The target is the archaeal protein translation factor SUI1 homolog.

Target sequence: MAEICPTCSLPKSLCVCQTIEYEQQRVKIKLESKKWNKIMTIIEGLDKSSIDIEEAASVLKTKCACGGAVKNGLIMLQGDQREKVRKILAELGIPPENLEVI

Starting minibinder sequence: SNKDAELAKKIAREAIDAVEADPKNAKAIVKEYLEKAKAEAGPGMKYMEDLIELLRDLIKHIEIFKDTDPKIMASWMAEFLENYIAYVEANN

Structure prediction before any mutation:
């Protein structure tokens, strides 16, 4: 049985309660846009937390139904997934005030 | 101008059809159409040059997102090529 955080009710591998309390990291959700409306959503800041970034990327790919990769500590998603990412990361326990959508 | 735009759109539409028909081989297919575009491009063919750049970028994109479901990847690539075709139609 996966260990569950009693505060946020998420598996401990995805819990950010302790990370937010100690580091006060800002998570940035931004677009990278190139020619021909080639758009990717870039998520910065999760690599400096206790969250398992690979598991977070897997959850994001599944819920957004898009391609995704983890590279150089960033999560990269195909398309403009900013609003979906904002909601999903909030559900994973990141306070909305720590999420910056650019 | 018109020949450039029509050739570029033709190659782009063929690439769309090919990747959607065989998503698992999308990288090889895009490489094939990149070589076709390079072989058919001539001096001053702006739209063909833009298509070549797009096809190169798609190959890099496939490599970055190599764990993506092939059908999802193919659909996304088709979307980019459709956006390119729309750009050509709007500006020619």

All structures and binding effects described here were computed rather than measured.

## Round 1: positions 57 and 76

The binder's aspartate 57, in helix 3, was changed to glutamate, and tryptophan 76, in helix 4, to isoleucine. The starting design had no reliable pose, so neither had assignable contacts. What the pair produced was weaker predicted binding. The variant could not be placed reliably either, leaving the loss unexplained.

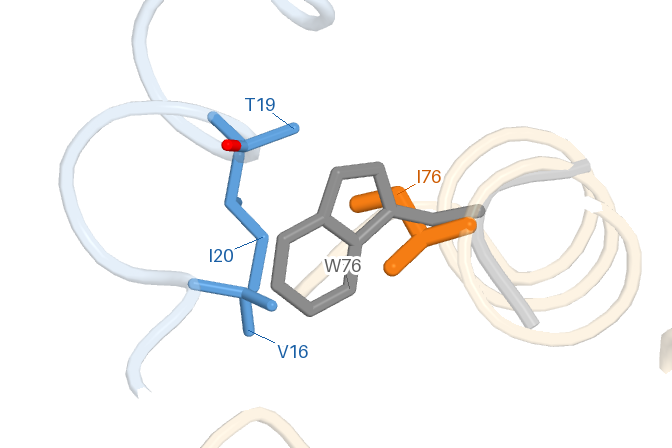
Tryptophan 76 to isoleucine, with the old binder laid onto the new pose, showing the old side chain in gray, the new in orange and target Val16, Thr19 and Ile20 in blue. Each close-up shows one of several predicted models, with close polar atoms joined by dashes; a bond that most other predictions lack is treated as absent in the text.

## Round 2: positions 83 and 84

Asparagine 83 went to histidine and tyrosine 84 to isoleucine, both in the starting design's helix 4 and without known partners. These edits likely disfavored complex formation, according to the prediction. No trustworthy interface emerged to show why, and both were dropped.

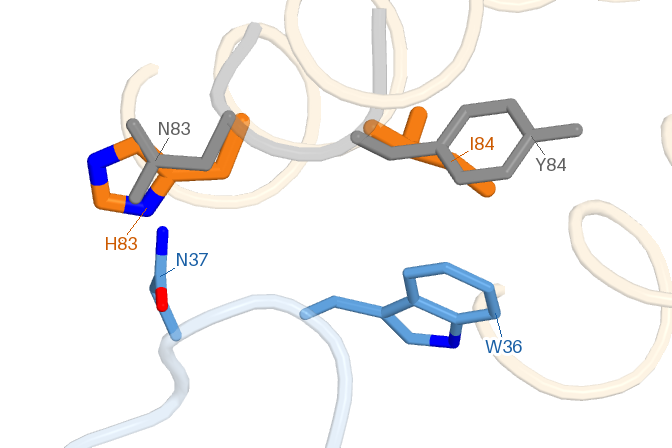
Asparagine 83 to histidine and tyrosine 84 to isoleucine, with target Trp36 and Asn37.

## Round 3: positions 65 and 84

Phenylalanine 65, in the binder's loop between helices 3 and 4, was changed to methionine, and tyrosine 84 to phenylalanine. Their original contacts were unknown. The thing to know about this pair is that it weakened the modelled interaction. The pose remained uncertain and offered no explanation.

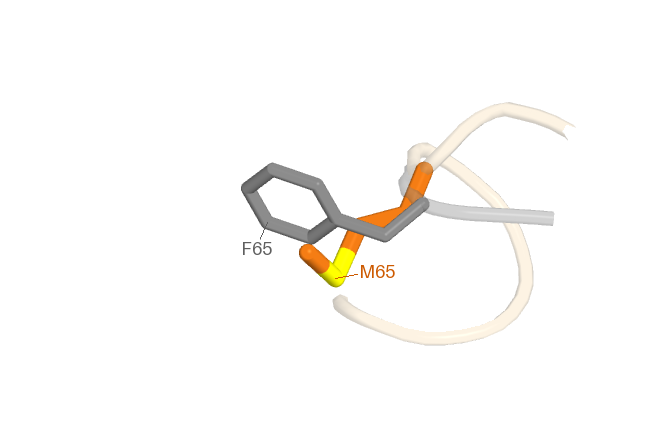
Phenylalanine 65 to methionine, with the old binder laid onto the new pose and no target residue near enough to draw.

## Round 4: positions 61 and 72

The edits were histidine 61 to leucine in helix 3 and isoleucine 72 to tyrosine in helix 4, again with no established contacts. The computed result was weaker binding. Neither new side chain could be located against the target with confidence, and the starting design remained the running best.

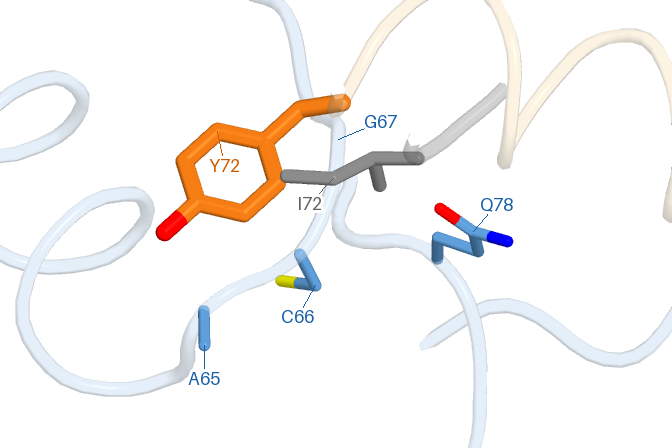
Isoleucine 72 to tyrosine, with target Ala65, Cys66, Gly67 and Gln78.

## Round 5: positions 65 and 80

Two binder rings with undetermined partners were replaced: phenylalanine 65 to threonine and, in helix 4, phenylalanine 80 to leucine. Together they were predicted to disfavor complex formation. Without a dependable pose, the loss could not be traced to either, and the variant was set aside.

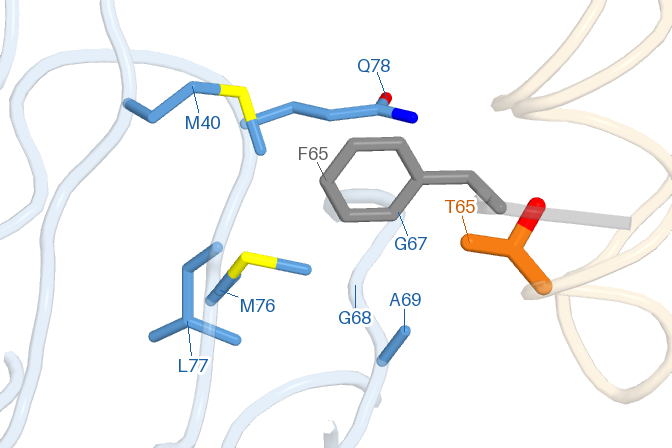
Phenylalanine 65 to threonine, with target residues including Met40, Gly68, Ala69 and Met76.

## Round 6: positions 61 and 64

Histidine 61 was changed to aspartate and isoleucine 64 to glutamate, about a turn apart on helix 3. Neither old residue had defined contacts. The pair greatly strengthened the predicted interaction, and this variant became the running best.

The binder now had a credible pose. Its Asp61 formed a salt bridge with target Lys38, while its Glu64 formed another with target Lys71 and rested against that lysine and Met76. Two carboxylates meeting two positive charges on the target's strands plausibly fixed the helix in place, though their separate contributions were not tested.

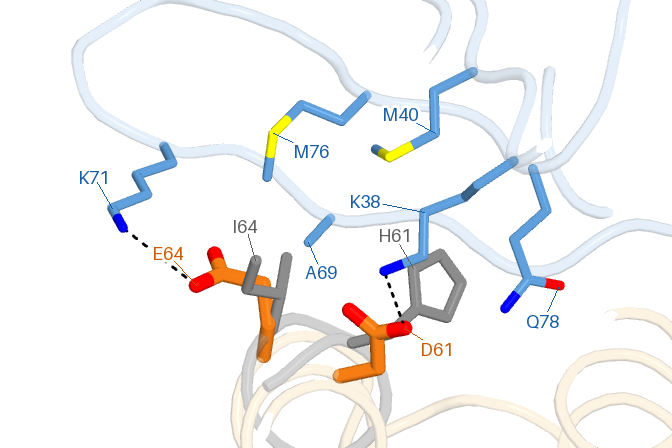
Histidine 61 to aspartate and isoleucine 64 to glutamate, with target residues including Lys38, Lys71 and Met76.

## Round 7: positions 72 and 80

On the new running best, isoleucine 72 went to valine and phenylalanine 80 to aspartate. The isoleucine had grazed target Ala65, Cys66, Gly67 and Gln78, and the phenylalanine had lain against target Trp36, Asn37 and Lys38. What these edits produced was far weaker predicted binding.

The pose became uncertain again. A carboxylate is costly to bury and may have been a poor substitute for a nonpolar ring even near a lysine, although the shorter valine could also have contributed.

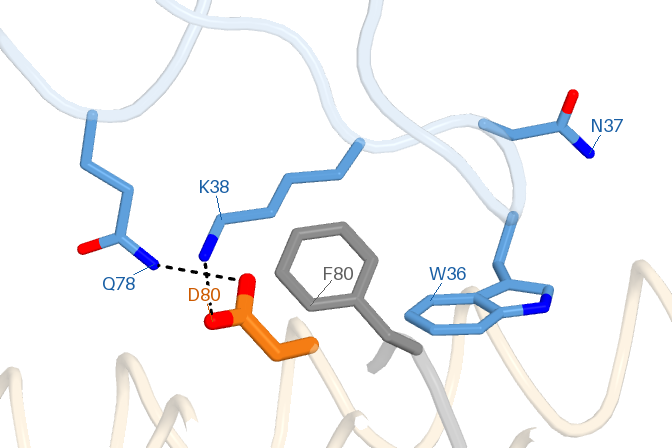
Phenylalanine 80 to aspartate, with target Trp36, Asn37, Lys38 and Gln78.

## Round 8: positions 61 and 72

Aspartate 61, the partner of target Lys38, was changed to tryptophan, as was isoleucine 72, which had skimmed target Ala65 to Gly67 and Gln78. The model indicated that this strongly disfavored complex formation. No reliable placement survived. Losing a salt bridge, crowding the interface with two large rings, or both could account for that.

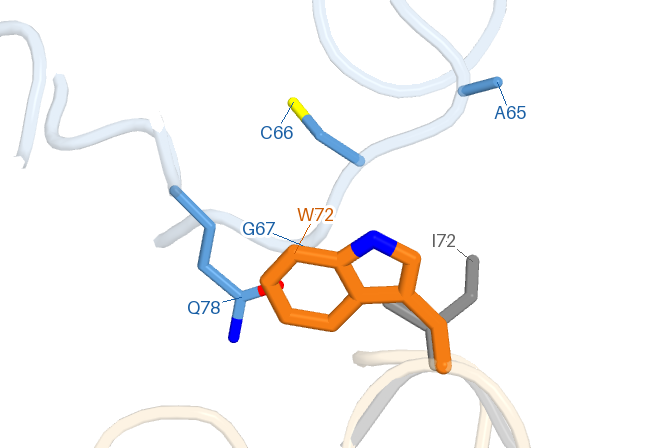
Isoleucine 72 to tryptophan, with the variant laid onto the earlier design's pose beside target Ala65, Cys66, Gly67 and Gln78.

## Round 9: positions 32 and 80

Glutamate 32, in helix 2, was changed to lysine, and phenylalanine 80 to leucine. The glutamate had no consistent target contact, whereas the ring had covered target Trp36, Asn37 and Lys38. This pair strengthened the modelled interaction, and both edits were carried forward.

Binder Lys32 also lacked a steady partner, and Leu80 leaned only on target Lys38. Leucine may have fitted the lysine's hydrocarbon stem more comfortably, but an indirect effect of the charge reversal could not be excluded. The same leucine had been part of a losing pair in round 5, on a different background.

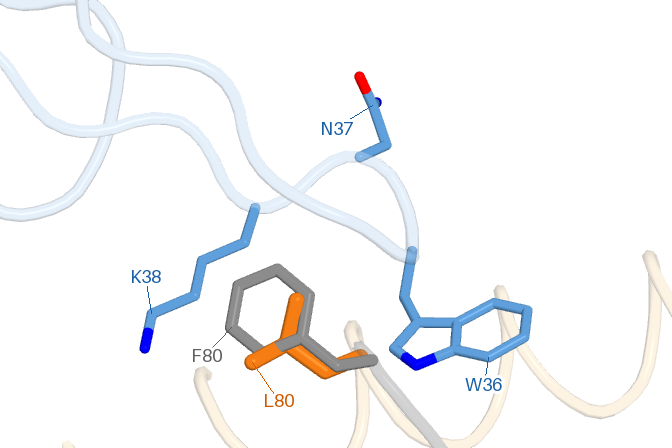
Phenylalanine 80 to leucine, with target Trp36, Asn37 and Lys38.

## Round 10: positions 73 and 81

In helix 4, methionine 73 went to leucine and leucine 81 to methionine. The first had brushed target Gln78, and the second had no lasting target contact. The swap yielded weaker predicted binding and was not kept.

Contacts at both positions were unchanged and did not explain the result. Altered packing within the binder was one possibility.

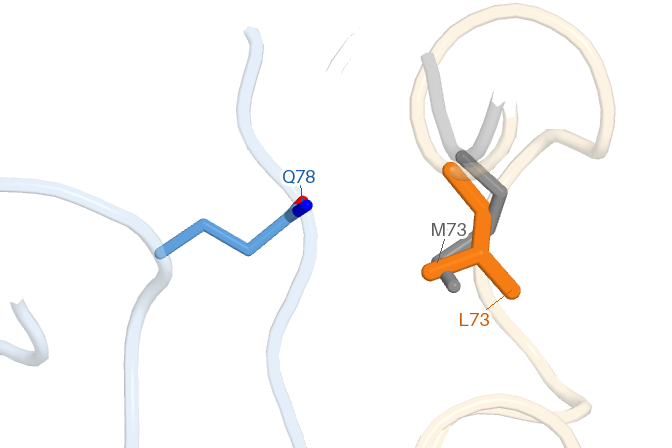
Methionine 73 to leucine, with target Gln78.

## Round 11: positions 82 and 84

Glutamate 82, a helix 4 residue with no regular target partner, was changed to threonine, and tyrosine 84, which lay against target Trp36, to phenylalanine. The prediction was that these edits left complex formation about the same, so the running best stood.

Binder Thr82 gained no partner, and Phe84 kept the tryptophan contact. This suggested that the ring at 84 did not need its hydroxyl.

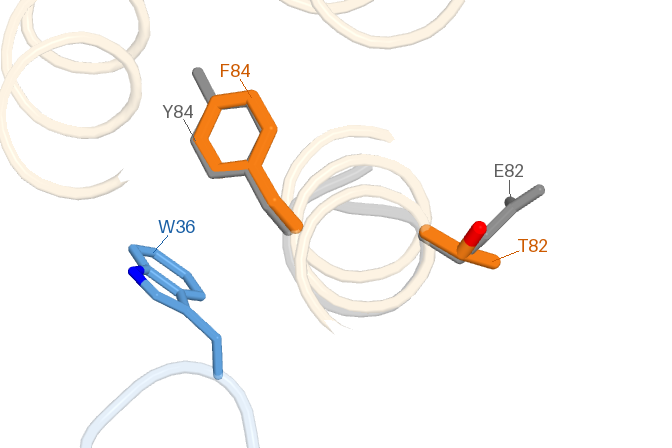
Glutamate 82 to threonine and tyrosine 84 to phenylalanine, with target Trp36.

## Round 12: positions 54 and 76

Leucine 54, in helix 3, was changed to tryptophan, and tryptophan 76 to glutamine. The leucine had met target Trp36, and the binder's tryptophan had spanned target Lys38, Met40 and Gln78. The thing to know here is that the computed interaction weakened sharply.

The variant had no dependable pose. Glutamine lacks the broad surface of an indole, and the added bulk at 54 may have crowded target Trp36. Either could have unseated the binder.

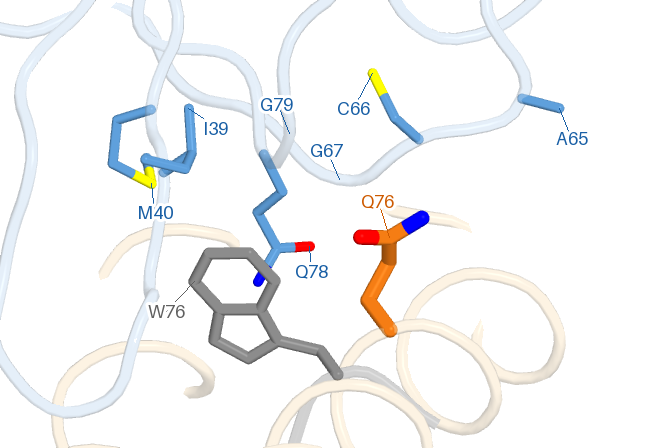
Tryptophan 76 to glutamine, with target residues including Ile39, Met40 and Gln78.

## Round 13: positions 80 and 83

Leucine 80, which sat against target Lys38, went to valine, and asparagine 83 to arginine. The asparagine had both touched target Trp36 and hydrogen-bonded to its backbone. What followed was much weaker predicted binding.

Binder Val80 still reached target Lys38, but Arg83 lay against target Asn37 and the backbone bond was gone. Arginine was probably too long to reproduce that geometry, and valine, a poorer helix former than leucine, may have added to the cost.

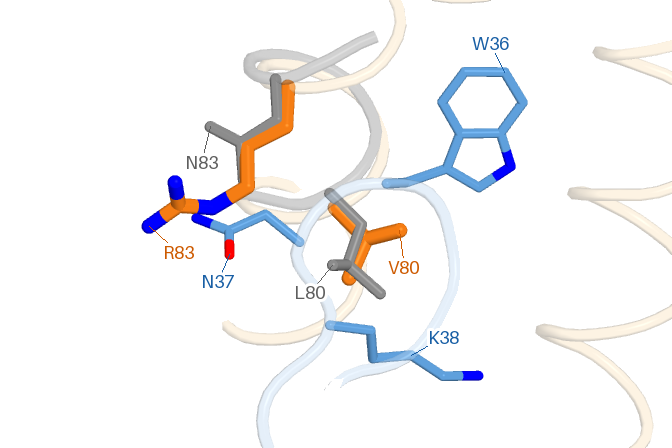
Leucine 80 to valine and asparagine 83 to arginine, with target Trp36, Asn37 and Lys38.

## Round 14: positions 72 and 80

Isoleucine 72 was changed to serine and leucine 80 to histidine. In the running best they had rested on target Cys66 and Lys38, respectively. These edits were predicted to disfavor complex formation heavily.

Binder Ser72 had no stable contact, while His80 stayed beside target Lys38. Elsewhere, binder Phe65 reached target Met76 and binder Asp67 formed a salt bridge with target Lys61. Those gains apparently could not offset making two hydrophobic interface positions more polar.

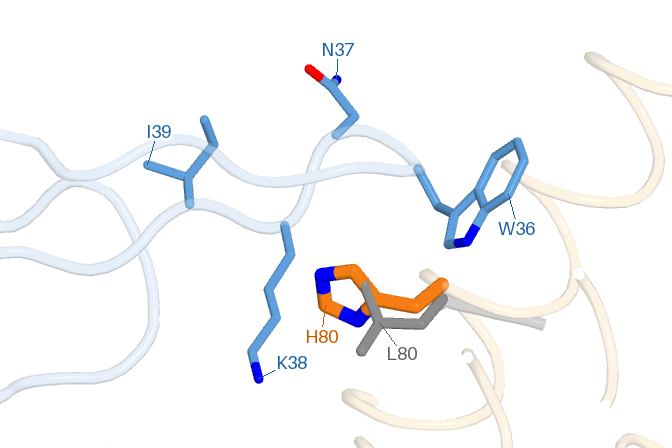
Leucine 80 to histidine, with target Trp36, Asn37, Lys38 and Ile39.

## Round 15: positions 50 and 72

Aspartate 50, in helix 3, and isoleucine 72 were each changed to asparagine. The aspartate had paired with target Lys35 and touched Trp36, and the isoleucine had contacted target Cys66. The pair weakened the modelled interaction.

Binder Asn50 kept target Trp36 but lost the salt bridge, and Asn72 only grazed target Ala65, Cys66 and Gln78. Binder Phe65 again picked up target Met76. The missing charge and the looser nonpolar contact were both plausible causes.

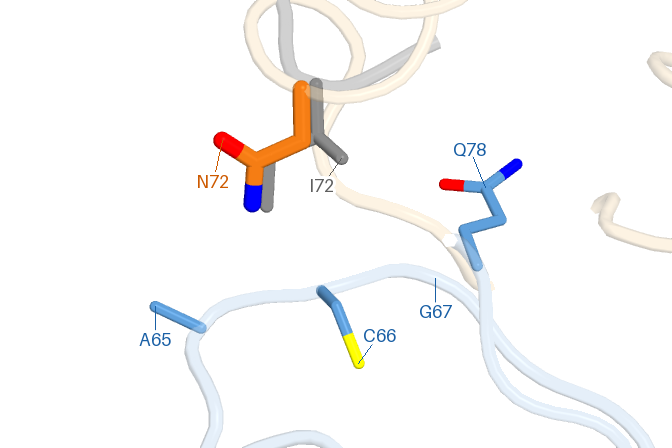
Isoleucine 72 to asparagine, with target Ala65, Cys66, Gly67 and Gln78.

## Round 16: positions 84 and 87

Tyrosine 84 went to phenylalanine and tyrosine 87 to isoleucine. Both helix 4 rings had bordered target Trp36. The computed outcome was essentially unaltered binding, and neither edit was retained.

Both replacements still met the tryptophan. This edge of the interface seemed content with nonpolar bulk, needing neither hydroxyl nor an aromatic ring at 87.

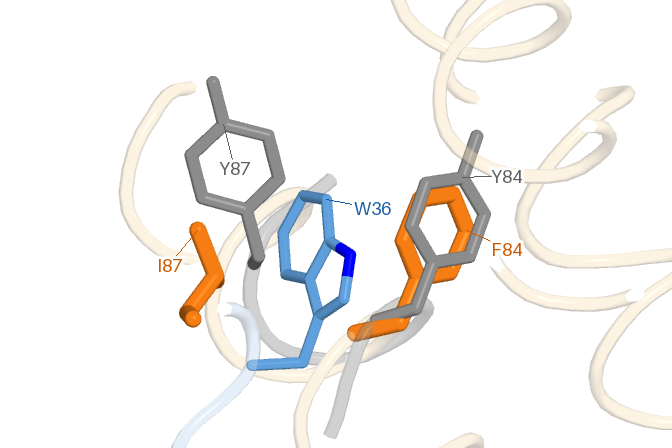
Tyrosine 84 to phenylalanine and tyrosine 87 to isoleucine, with target Trp36.

## Round 17: positions 53 and 76

Glutamate 53, in helix 3, was changed to threonine, and tryptophan 76 to tyrosine. The glutamate had formed a salt bridge with target Lys35, and the tryptophan had covered target Lys38, Met40 and Gln78. By prediction, complex formation became far less favorable.

Binder Thr53 had no steady partner, and Tyr76 retained only target Gln78, although binder Ile72 gained target Ala65. The lost charge pair and the smaller ring's reduced coverage could each explain the drop.

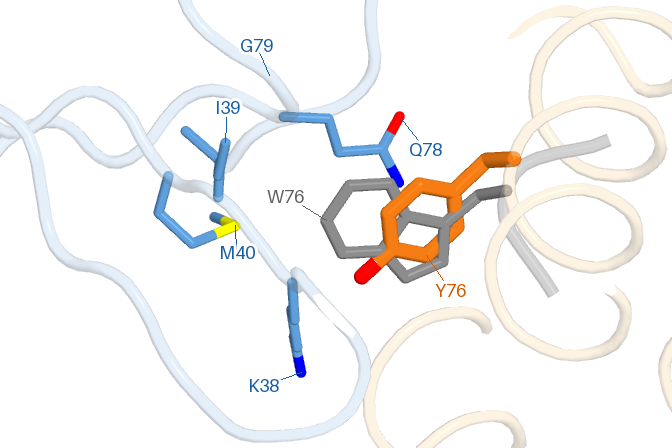
Tryptophan 76 to tyrosine, with target residues including Lys38, Met40 and Gln78.

## Round 18: positions 54 and 80

Leucine 54, next to target Trp36, was changed to tyrosine, and leucine 80, next to target Lys38, to histidine. Together they greatly weakened the predicted interaction.

Both new residues kept those partners, but contacts shifted elsewhere. Binder Asp50 lost its salt bridge to target Lys35, and binder Asn83 lost both its packing and its backbone bond with target Trp36. Binder Asp67 and Ile72 gained target Lys61 and Ala65, respectively. The rings may have tilted the binder away from its hold around target Trp36.

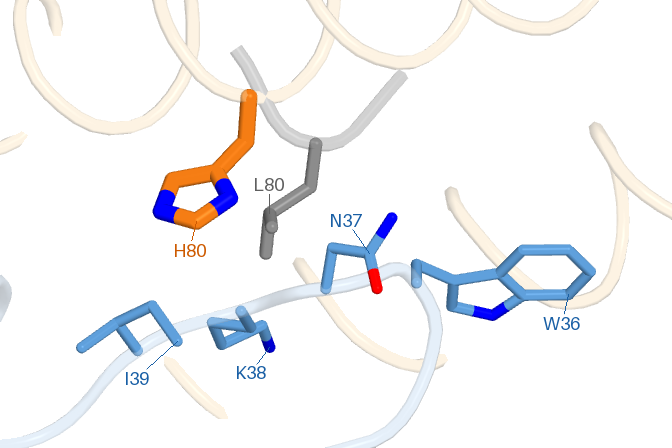
Leucine 80 to histidine, with target Trp36, Asn37, Lys38 and Ile39.

## Round 19: positions 61 and 65

With the round 9 design still the running best, aspartate 61 went to threonine and phenylalanine 65 to tyrosine. The aspartate had paired with target Lys38, and the ring had lain over target Met40, Gly68, Ala69 and Gln78. What these edits produced was tighter predicted binding, and both were kept.

Binder Thr61 hydrogen-bonded to target Lys38 and nestled against it. Binder Tyr65 covered target Gly67, Gly68, Ala69 and Met76, and binder Thr68 gained a hydrogen bond to the backbone of target Gly68. Threonine's hydroxyl and methyl may have suited the lysine's charged tip and nonpolar stem, and the loop may have seated better, but neither edit was tested alone.

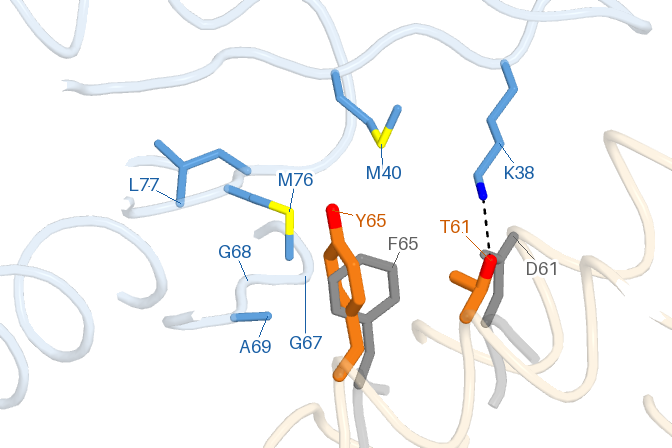
Aspartate 61 to threonine and phenylalanine 65 to tyrosine, with target residues including Lys38, Gly68, Ala69 and Met76.

## The overall best design

The round 19 variant ranked best, far above the start and with a confidently predicted interface. Its net edits were glutamate 32 to lysine, histidine 61 to threonine, isoleucine 64 to glutamate, phenylalanine 65 to tyrosine and phenylalanine 80 to leucine.

Final sequence: SNKDAELAKKIAREAIDAVEADPKNAKAIVKKYLEKAKAEAGPGMKYMEDLIELLRDLIKTIEEYKDTDPKIMASWMAELLENYIAYVEANN

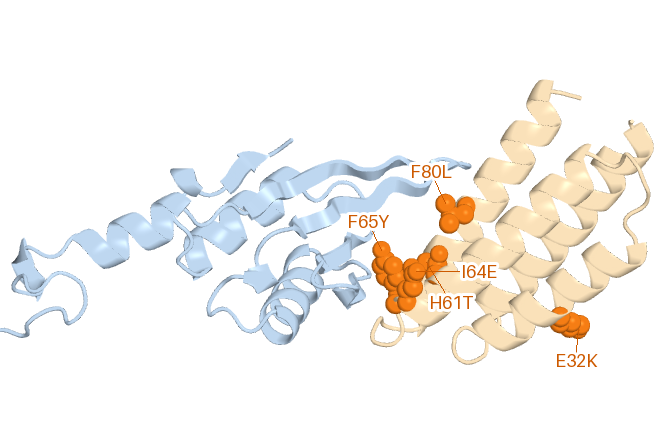
The whole final complex, with the target pale blue, the binder pale orange and the side chains that differ from the start as orange spheres.

## What this target wants from a binder

The predictions favored an acidic face on helix 3 opposite the target's lysines: binder Glu53 met target Lys35, Asp57 met Lys38, and Glu64 met Lys71. At binder position 61 they favored a small polar residue able to engage target Lys38, not necessarily a charged one. Binder Lys60 remained close to the like-charged target Lys71, a possible liability that was never tested.

Nonpolar packing supplied much of the rest. The favored binder had tryptophan at 76 across target Lys38, Met40 and Gln78, leucine at 80 against Lys38, and isoleucine at 72 against Cys66. Its loop laid an aromatic ring at 65 over target Gly67 to Ala69, with binder Thr68 bonding to the backbone there. Target Trp36 was surrounded by binder Asp50, Leu54, Asn83, Tyr84 and Tyr87, with the short amide at 83 holding its backbone. Phenylalanine at 84 and isoleucine at 87 were tolerated.

The predictions argued against smaller residues at binder position 76, polar ones at 72 or 80, large rings at 54, 61 or 72, arginine at 83, and removal of the acids at 50 or 53. Since every round combined two edits, each of these preferences remained an inference from pairs.